# ATP synthase subunit delta (chloroplastic, *Cyanidium caldarium*): antibody Fv notebook

Target, ATP synthase subunit delta: MILLLTNSKIIYPYSEALFSIAKDQEKFEVIKNDMELFVTFTKNLNGFKKFLETPLINKNKKIKVVKDVFSKILNSTTLNFISILINKNRIMFVSNISEKYNQLVLKDKSVKLVKIACARQLSEKQAQALSEVLKHKFKCLSVKLIFNIEPELIAGFKIFIESQVIDVSLQGELKEFEWYLTK

Starting heavy-chain and light-chain variable domains, each numbered sequentially from its first residue: VH: EVQLVESGGGVVQPGGSLRLSCVASGFSSSYGAVNWVRQAPGKGLEWVAFVSSFGEFQYYAESVRGRFTISRDDSKNTVFLQMDSLRPEDTAIYYCAKQYIGLNGDDITYSPVHWGQGTLVTVSS VL: QSALTQPASVSGSPGQSITISCTGTSSDIGRGYTISWYRQHPGEAPKAIIFDGSKRPSGISNRFSGSKFGNTASLTISGLQAEDEADYYCAAWELFDESLFGGGTKVTVL

The predicted pose of the binder on its target:
């Protein structure tokens, strides 16, 4: 509910607007890299994150600082988009907007991004097999797997597709999941 | 010139099914949110269903929820409305309407809605 | 279920100005939702006259203007002409809730 309302009112509209401009300018990768760089700064510099998110600082001051720091690093389209987010008090969602933008770009190229949390690293053969099952189920050209090792999972794995989570952490569930996907 | 063309309407008995198609042409991109809006004979406009630009969100009017399914095939610039368990009160002209989301210098913006010409669905015995 | 309220009919003489009201609630129009206006001649599809509150699509005369005050949006037609005789609908578009249409207003040119 709360995530869906945020997606519908904030993340999705701003992400689609960014996607639309990036497509019109043929700058998908430039804008992707720029947004990821900016998000990395907000995640690694807690003081910068707090500066951006505090209501106690004037919006024009925030925009000036961001432009001073990033004008020679970010494409002007990306910098203007970030300025709009600051001006509309949406900058705290910049990470979610960037991630959604990336999903829209991949979807436009018929690529599925799939995050896997597993107890142990899958073999190359197992990863390829999982990729082929997912490609068949979702009828896409390719699948990009991103693995995260979580030892607290006793056995099995969790699959994250966009905003959905599939938990395959019990014995036999991998085979059941494979059967379901190929059905 | 941009165009939306609906098709698939016809006469069907109560409980029957129809699939409407909305084909877009002349647009610079296949993406964009699409709505279905219907108009019963002698009545006003009633919103029916929505599908987002990439098909991730679908939403339905309460009167059709569970019976109608909206979907899109962007490779063919086509949006579909699958109508099942049709009732006499579903009799209407069905229009598709397309809208884009963009930015101006201040915020997100919505384009004007472009309408198709409509396709007639008649549900009667 | 919520609906937007329009008068059933409005009439005027050629050259006059008329105004069509579209009244909602504080949860839709009063919250700043934008209103679009559509004209429909008999046997034709609706055509956008006003979108995003007050903007006119290309090819729509500046005789048409849109405004909002409180919970009411208004469409004004100045210099009324015979071809303005039609049904007019207001609409509030919503992405993840039911979008709302007014019941329509029949404009008659006397």
């Amino acid at each position: 509910m709360i995530l869906l309302l945020t997606n519908s009112k904030i993340i999705y509209p701003y992400s689609e607007a960014l996607f639309s401009i990036a497509k019109d300018q043929e700058k998908f990768e430039v804008i992707k890299n720029d947004m990821e760089l900016f998000v990395t700064f907000t995640k690694n510099l807690n003081g910068f994150k707090k500066f951006l998110e505090t209501p106690l600082i004037n919006k024009n001051k925030k925009i000036k600082v961001v432009k001073d720091v990033f004008s020679k690093i970010l494409n002007s389209t990306t910098l203007n988009f970030i300025s709009i987010l600051i001006n509309k008090n949406r900058i705290m969602f910049v990470s979610n907007i960037s991630e959604k933008y990336n999903q829209l770009v991949l979807k436009d190229k018929s690529v599925k991004l799939v995050k896997i949390a597993c107890a142990r690293q899958l073999s190359e053969k197992q990863a390829q097999a999982l990729s082929e099952v997912l490609k068949h189920k979702f009828k896409c050209l390719s699948v990009k797997l991103i693995f995260n090792i979580e030892p607290e999972l006793i056995a099995g794995f969790k699959i994250f597709i966009e905003s959905q989570v599939i938990d395959v952490s019990l014995q036999g569930e991998l085979k059941e999941f494979e059967w379901y996907l190929t059905k | 010139e941009v165009q939306l063309v609906e098709s698939g309407g016809g006469v069907v008995q109560p409980g029957g099914s129809l699939r409407l198609s909305c084909v877009a042409s002349g647009f610079s991109s296949s993406y964009g949110a699409v709505n279905w809006v219907r108009q019963a004979p002698g009545k006003g406009l009633e919103w029916v269903a929505f599908v987002s630009s990439f098909g991730e969100f679908q939403y339905y009017a309460e009167s059709v929820r569970g019976r109608f399914t909206i979907s899109r095939d962007d490779s063919k610039n086509t949006v579909f409305l699958q109508m099942d368990s049709l009732r006499p009160e579903d009799t209407a002209i069905y229009y598709c309407a397309k809208q884009y989301i963009g930015l101006n210098g201040d915020d997100i913006t919505y384009s004007p809605v472009h309408w198709g010409q409509g396709t007639l669905v008649t549900v009667s015995s | 279920q919520s609906a937007l309220t329009q008068p059933a009919s409005v009439s005027g003489s050629p050259g006059q100005s008329i105004t069509i009201s579209c009244t909602g609630t504080s949860s839709d129009i009063g919250r700043g939702y934008t209103i679009s206006w559509y004209r429909q001649h008999p046997g034709e599809a609706p055509k956008a006259i006003i979108f995003d509150g007050s903007k006119r699509p290309s090819g729509i005369s500046n005789r048409f203007s849109g405004s909002k005050f409180g919970n009411t949006a208004s469409l004004t037609i100045s210099g009324l002409q015979a071809e303005d005789e039609a049904d007019y609908y207001c609409a509030a578009w919503e992405l993840f809730d039911e979008s709302l249409f007014g019941g329509g207003t029949k404009v008659t040119v006397l």

Every structure and every binding outcome below is a computed prediction; none of it was measured in an assay.

## Heavy-chain S53R with F57I

Both substitutions fall in CDR-H2. In the starting design, heavy-chain S53 hydrogen-bonds to target E16, and heavy-chain F57 lies against target Y12. The variant puts a long, charged arginine at 53 and an aliphatic isoleucine at 57.

Introduce S53R and F57I together and what you get is a predicted decline in binding. The model does not settle on a reliable placement, so the new contacts cannot be read. Arginine's bulk in place of a small serine, and the loss of the aromatic ring at 57, are both plausible causes, and the pair does not separate them. The starting design remains the working design.

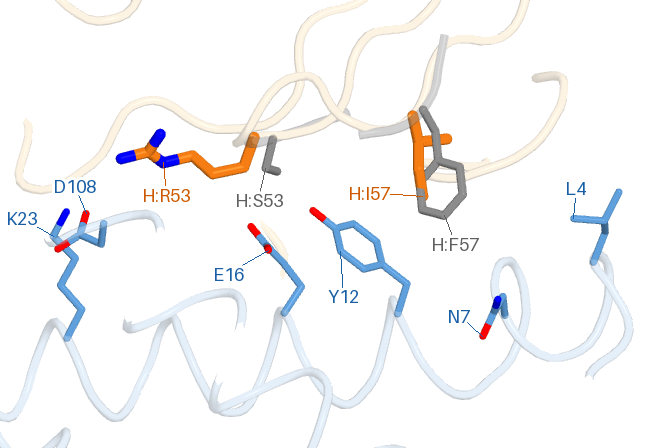
Heavy-chain S53R and F57I (old side chains gray, new ones orange), with target residues including Y12, E16 and K23 in blue. Each close-up shows one of several predicted models, with close polar atoms joined by dashes; a bond that most other predictions lack is treated as absent in the text.

## Heavy-chain Y31Q with I101L and L103V

Heavy-chain Y31, in CDR-H1, only grazes target F19. The other two sites are in CDR-H3: I101 rests on target E16 and A17, and L103 is buried against A17, I21 and F81. The substitutions are Y31Q, I101L and L103V.

For this triple variant, predicted binding to the target is lower. Again the modelled complex is too uncertain to give new contacts. Valine is smaller than leucine and may fill the space beside A17, I21 and F81 less well, but three changes came together and none can be singled out. The working design is unchanged.

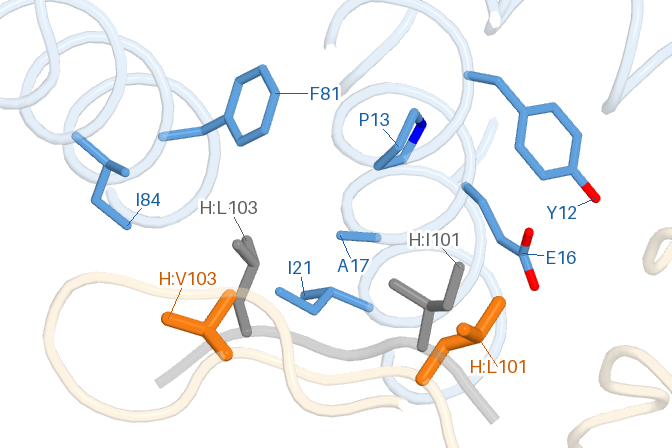
Heavy-chain I101L and L103V, laid onto the earlier design's pose, near target residues including A17, I21 and F81.

## Heavy-chain Y31N

This variant changes heavy-chain position 31 alone, replacing the large aromatic Y31, with its glancing contact to target F19, by a small polar asparagine.

Logged Y31N. Predicted affinity for the target: improved. N31 itself makes no lasting contact, but the whole pose shifts. Heavy-chain S52 now rests on target E16, the backbone of S53 hydrogen-bonds to E16, and F54 reaches D108. In exchange, L103 gives up A17 and F81, and D107 loses its hydrogen bond to Y14. The likely benefit is indirect: a smaller residue at 31 may let CDR-H2 sit closer. N31 is carried forward.

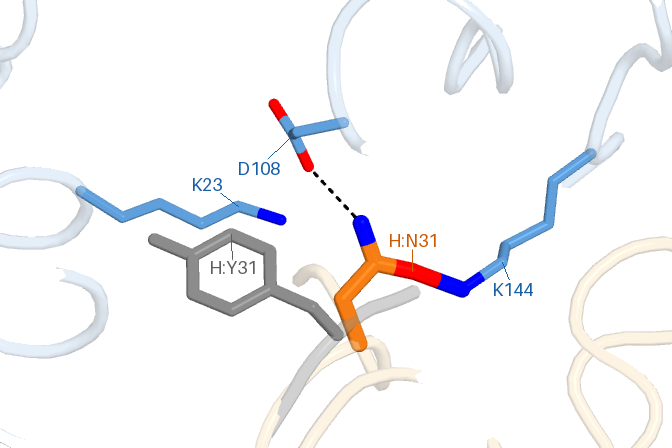
Heavy-chain Y31N, with the old binder laid onto the new pose, near target K23, D108 and K144.

## Heavy-chain Y59F with D106E and I108E

In the working design, heavy-chain Y59 (CDR-H2) has no lasting target contact and D106 (CDR-H3) lightly meets target I84. I108, also in CDR-H3, nestles among target Y14, A17, F81 and I84. The substitutions are Y59F, D106E and I108E.

The variant behaves, in the prediction, as a badly compromised binder. No trustworthy pose emerges. The most suspect change is I108E, which would set a negative charge among largely nonpolar side chains, though the grouping leaves that unproven. None of the three is kept.

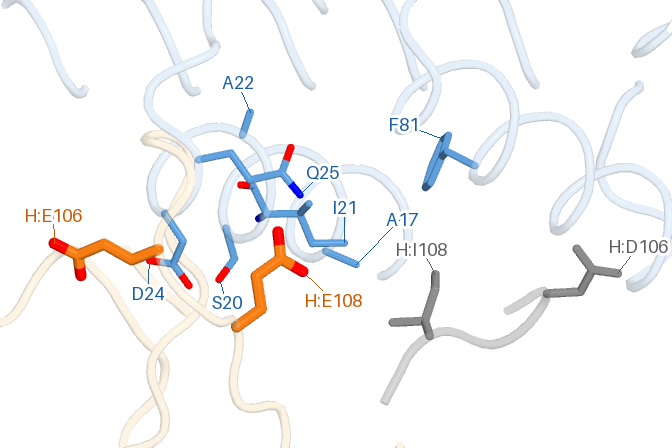
Heavy-chain D106E and I108E, laid onto the earlier design's pose, near target residues including A17, I21 and F81.

## Heavy-chain G26T with S53K

Heavy-chain G26, in CDR-H1, is not in lasting contact with the target. S53 now holds target E16 twice, through its backbone and through its side chain. The variant carries G26T and S53K.

The predicted effect of G26T and S53K on binding, judged against the working design, is a large reduction. The new contacts cannot be read with confidence. Charge alone would favor lysine beside acidic E16, so its size is the likelier problem, if position 53 is to blame rather than 26. The working design stands.

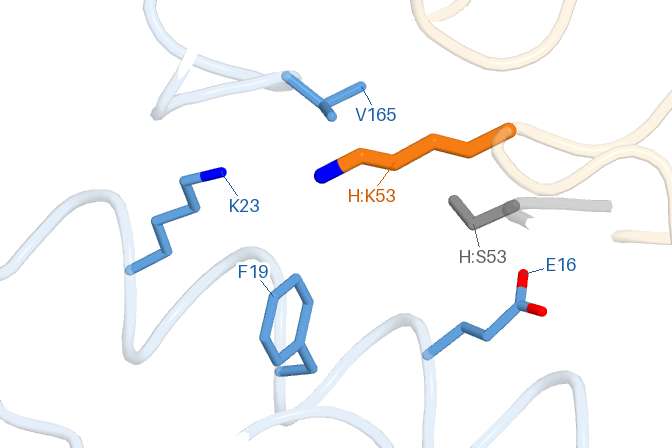
Heavy-chain S53K near target E16, F19, K23 and V165.

## Heavy-chain Y100L

Heavy-chain Y100, in CDR-H3, has only a faint contact with target D24. Here it alone changes, to leucine, which lacks both the ring and the hydroxyl.

With Y100L, the binder may well bind the target far less avidly, according to the prediction. The model gives no dependable placement for L100. So slight a contact with D24 does not explain so large a drop; tyrosine may instead help to hold the loop in shape. Y100 stays.

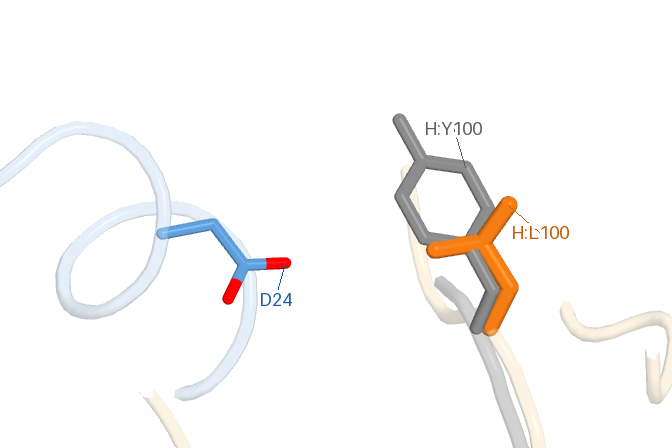
Heavy-chain Y100L near target D24.

## Light-chain L95R

Light-chain L95, in CDR-L3, sits against target P13. This single substitution exchanges a greasy side chain for a long, positively charged one.

Introduce L95R and what you get is no appreciable shift in predicted binding. R95 just brushes P13 and Y14, while heavy-chain S52 loses E16 and F57 loses P13. The contacts alone would suggest a loss, so they do not account for the level result. With no gain to keep, L95 remains in the working design.

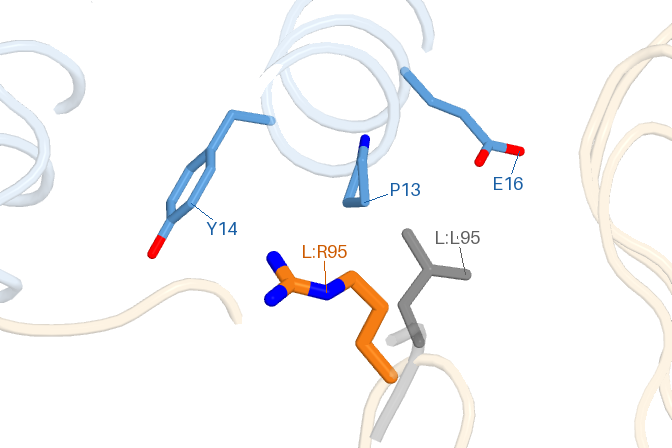
Light-chain L95R near target P13, Y14 and E16.

## Heavy-chain F27V with S28T

Neither heavy-chain F27 nor S28, neighbors in CDR-H1, has a lasting contact with the target. The variant makes position 27 smaller and position 28 slightly larger.

For F27V and S28T, predicted binding is lower. The new residues do not touch the target steadily either, yet the pose moves. L103 gains target I84, while S52 loses E16, F57 loses P13 and I101 loses S20. One plausible reading is that valine, smaller than phenylalanine, supports the neighboring loops less well. Neither substitution is kept.

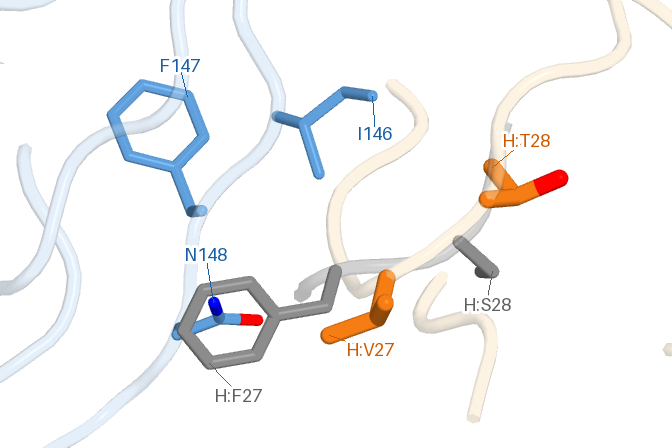
Heavy-chain F27V and S28T, with the old binder laid onto the new pose, near target I146, F147 and N148.

## Heavy-chain S30P with F54L and E56Q

Heavy-chain S30 (CDR-H1) has no lasting contact. In CDR-H2, F54 spreads over target F19, L104, K107 and D108, and E56 forms salt bridges with K100 and K107. The substitutions are S30P, F54L and E56Q.

Logged S30P, F54L and E56Q. Predicted affinity for the target: much worsened. The pose is too uncertain for contacts to be assigned. Glutamine carries no charge and so cannot keep the salt bridges, which probably contributes; the shares of P30 and L54 remain unknown. The working design is unchanged.

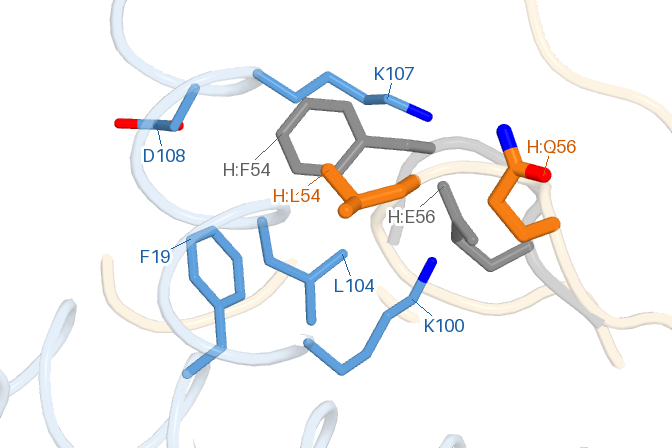
Heavy-chain F54L and E56Q, laid onto the earlier design's pose, near target residues including F19, K100 and K107.

## Heavy-chain S53G

This variant isolates heavy-chain position 53, where S53 bonds to target E16 through both backbone and side chain. Glycine removes the side chain altogether.

Variant S53G behaves as a compromised binder in the prediction. The backbone hydrogen bond to E16 survives, but the side-chain one is gone. S52 also leaves E16, F54 leaves D108, and heavy-chain E56 comes close to E16, placing two negative charges near each other. The lost serine hydroxyl is the simplest explanation. S53 stays.

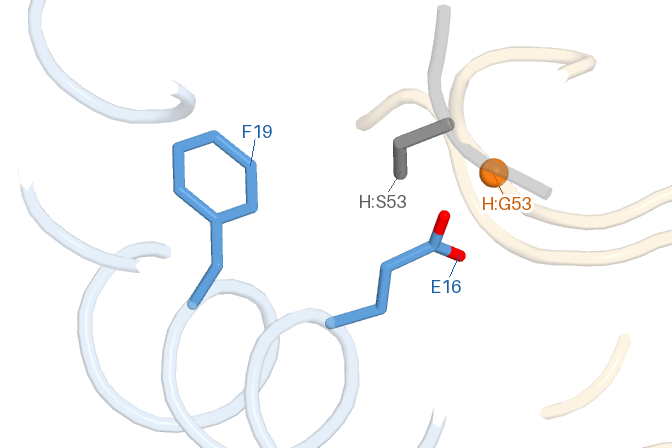
Heavy-chain S53G near target E16 and F19.

## Heavy-chain N31D with S52R and S53K

Heavy-chain N31 still lacks a lasting contact. S52 rests on target E16, and S53 holds the same residue by its two hydrogen bonds. The substitutions are N31D, S52R and S53K.

The predicted effect of the three on binding, relative to the working design, is a steep reduction. No reliable new contacts can be described. Two long, charged side chains replacing small serines beside E16 may crowd the site, though D31 could also contribute. Nothing is carried forward.

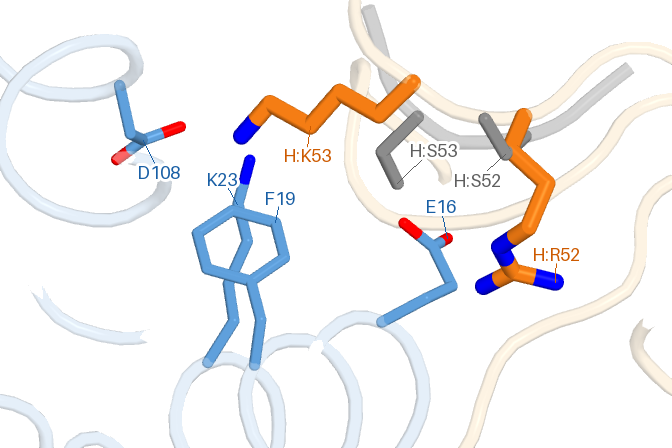
Heavy-chain S52R and S53K, laid onto the earlier design's pose, near target E16, F19, K23 and D108.

## Heavy-chain I101V with light-chain F96W

Heavy-chain I101, in CDR-H3, touches target A17 and S20. Light-chain F96, in CDR-L3, covers P13 and Y14. The first becomes a smaller valine, the second a larger tryptophan.

With I101V and F96W, the binder may well bind the target more avidly, the model predicts. V101 keeps A17 and S20 and adds I21; W96 keeps P13 and Y14. Heavy-chain L103 also gains N80 and F81. The smaller valine may allow a closer fit in CDR-H3, but the two changes are not separated. Both are carried forward.

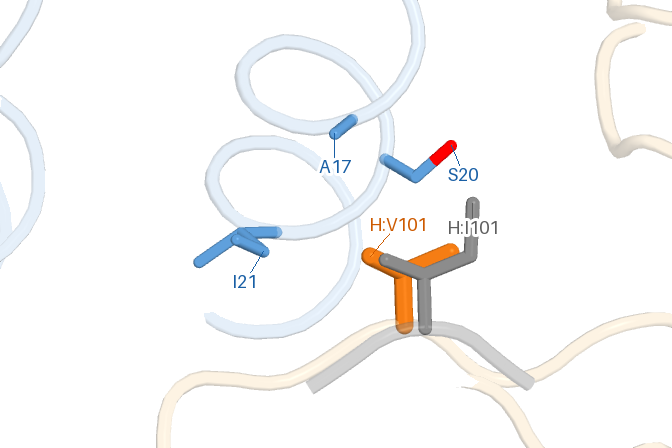
Heavy-chain I101V near target A17, S20 and I21.

## Heavy-chain S30N with N31G and G102S

In the working design, heavy-chain S30 lightly meets target K23, N31 now hydrogen-bonds to D108, and G102, in CDR-H3, skims I21. The substitutions are S30N, N31G and G102S.

Introduce all three and what you get is a predicted improvement in binding. The backbone of N30 hydrogen-bonds to K23. G31 has no lasting contact, but neighboring S29 now hydrogen-bonds to both K23 and D108. S102 still only skims I21, and D107 lies against K88. Removing the side chain at 31 may give S29 room to take over its role, though the gain belongs to the group. All three are carried forward.

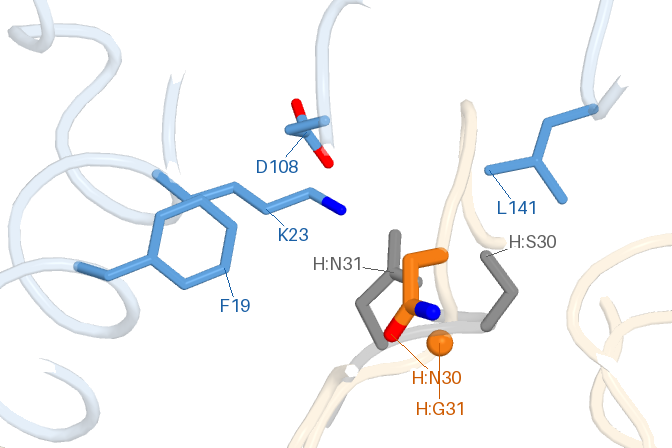
Heavy-chain S30N and N31G near target F19, K23, D108 and L141.

## Heavy-chain F54I and F57W with light-chain L95M

Heavy-chain F54 covers target F19, L104, K107 and D108. F57 lies against Y12, P13 and E16, and light-chain L95 against P13. The substitutions are F54I, F57W and L95M.

For this variant, predicted binding to the target is lower. I54 loses L104, and W57 keeps only Y12. M95 adds E16 and heavy-chain E56 adds a contact with K107, but S29 loses both hydrogen bonds and W96 loses Y14. Isoleucine has no ring to spread over the surface at 54, a likely but unisolated cost. The working design stands.

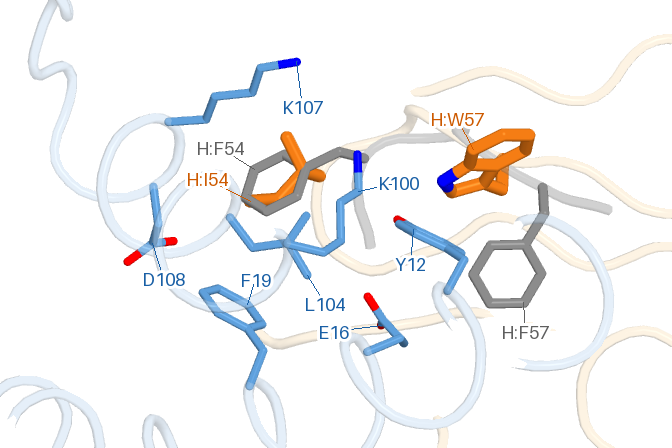
Heavy-chain F54I and F57W near target residues including Y12, F19, L104 and K107.

## Heavy-chain E56D with light-chain L95N

Heavy-chain E56 forms salt bridges with target K100 and K107, while light-chain L95 sits on P13. E56D shortens the acid but keeps its charge; L95N swaps a greasy side chain for a polar one.

Logged E56D and L95N. Predicted affinity for the target: improved. D56 keeps both salt bridges and also meets Y12. N95 has no lasting contact, but light-chain W96 now hydrogen-bonds to the backbone of P13 and reaches E16 and A17. W96 gives up K9, D106 loses a backbone hydrogen bond to N87, and D107 no longer lies against K88. Keeping the negative charge at 56 fits the result, though the two changes share the credit. Both are carried forward.

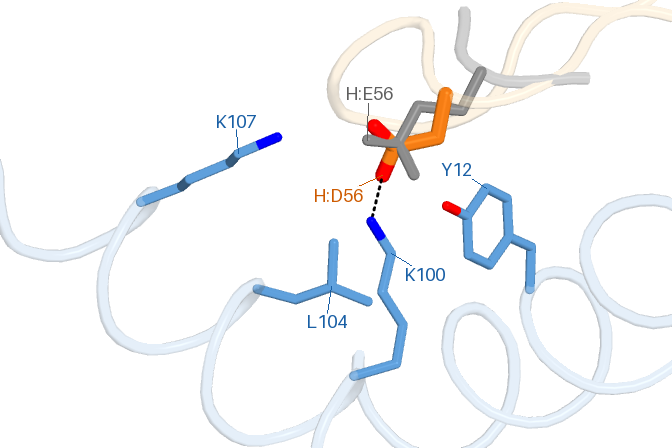
Heavy-chain E56D near target Y12, K100, L104 and K107.

## Heavy-chain S52T with I108L

Heavy-chain S52 rests on target E16, and I108 is set among Y14, A17, F81 and I84. Both substitutions are modest: S52T adds a methyl group, and I108L only changes the branching.

The variant behaves as a severely compromised binder in the prediction. T52 keeps E16, but L108 loses F81. The backbone of A33 gains a hydrogen bond to E16 and F57 gains K9. Against that, D56 loses Y12, F57 loses E16, and Y59 loses its hydrogen bond to the backbone of S8. The altered shape at 108 may matter, but these contacts only partly explain so large a drop. S52 and I108 stay.

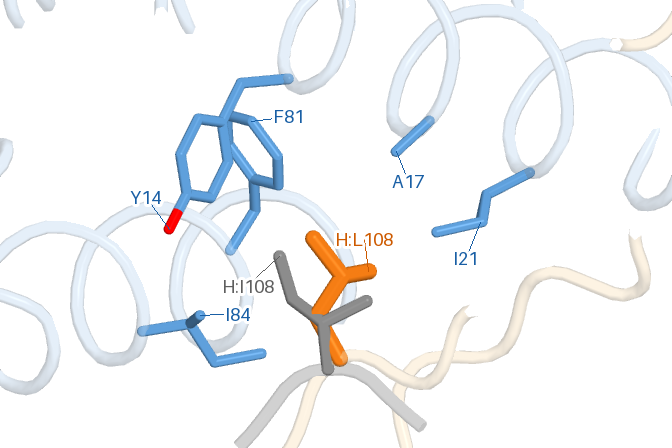
Heavy-chain I108L near target Y14, A17, I21, F81 and I84.

## The final design

The best design overall is the E56D and L95N variant, which also carries heavy-chain S30N, Y31G (reached through N31), I101V and G102S, and light-chain F96W. It is predicted to bind far better than the starting design, with a confidently modelled interface.

Final heavy-chain and light-chain variable domains: VH: EVQLVESGGGVVQPGGSLRLSCVASGFSSNGGAVNWVRQAPGKGLEWVAFVSSFGDFQYYAESVRGRFTISRDDSKNTVFLQMDSLRPEDTAIYYCAKQYVSLNGDDITYSPVHWGQGTLVTVSS VL: QSALTQPASVSGSPGQSITISCTGTSSDIGRGYTISWYRQHPGEAPKAIIFDGSKRPSGISNRFSGSKFGNTASLTISGLQAEDEADYYCAAWENWDESLFGGGTKVTVL

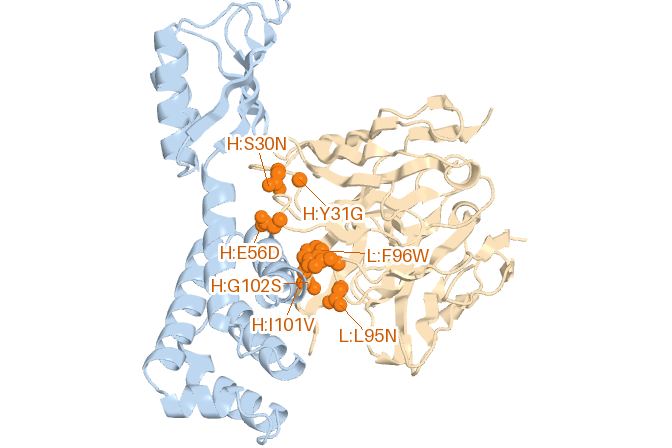
The whole final complex, target pale blue and binder pale orange, with the side chains that differ from the start as orange spheres.

## What this target wants from a binder

The predictions favor a heavy-chain-led interface. At 53, keep serine: glycine alone weakens predicted binding, and the variants with arginine or lysine there also fare worse. Small S52 beside it suits E16 as well.

At 54 and 57, phenylalanine is the safest choice; every variant replacing either one does worse, though always alongside other changes. Position 56 wants an acid facing K100 and K107. Aspartate and glutamate both serve, while neutral glutamine appears only in a much weaker variant.

In CDR-H3, the predictions favor compact, nonpolar side chains against the helices: valine at 101, leucine at 103 and isoleucine at 108. Avoid a charge at 108, and do not assume leucine can stand in there. D107, never varied, pairs with K88. Keep Y100, whose value exceeds its visible contact.

Position 31 favors something small: asparagine alone improves on tyrosine, and glycine does well in company. On the light chain, tryptophan at 96 suits the P13 region, while 95 tolerates varied side chains, with asparagine part of the best combination. Finally, look beyond direct contacts: changes at 27 and 28, which do not touch the target, still come with weaker predicted binding.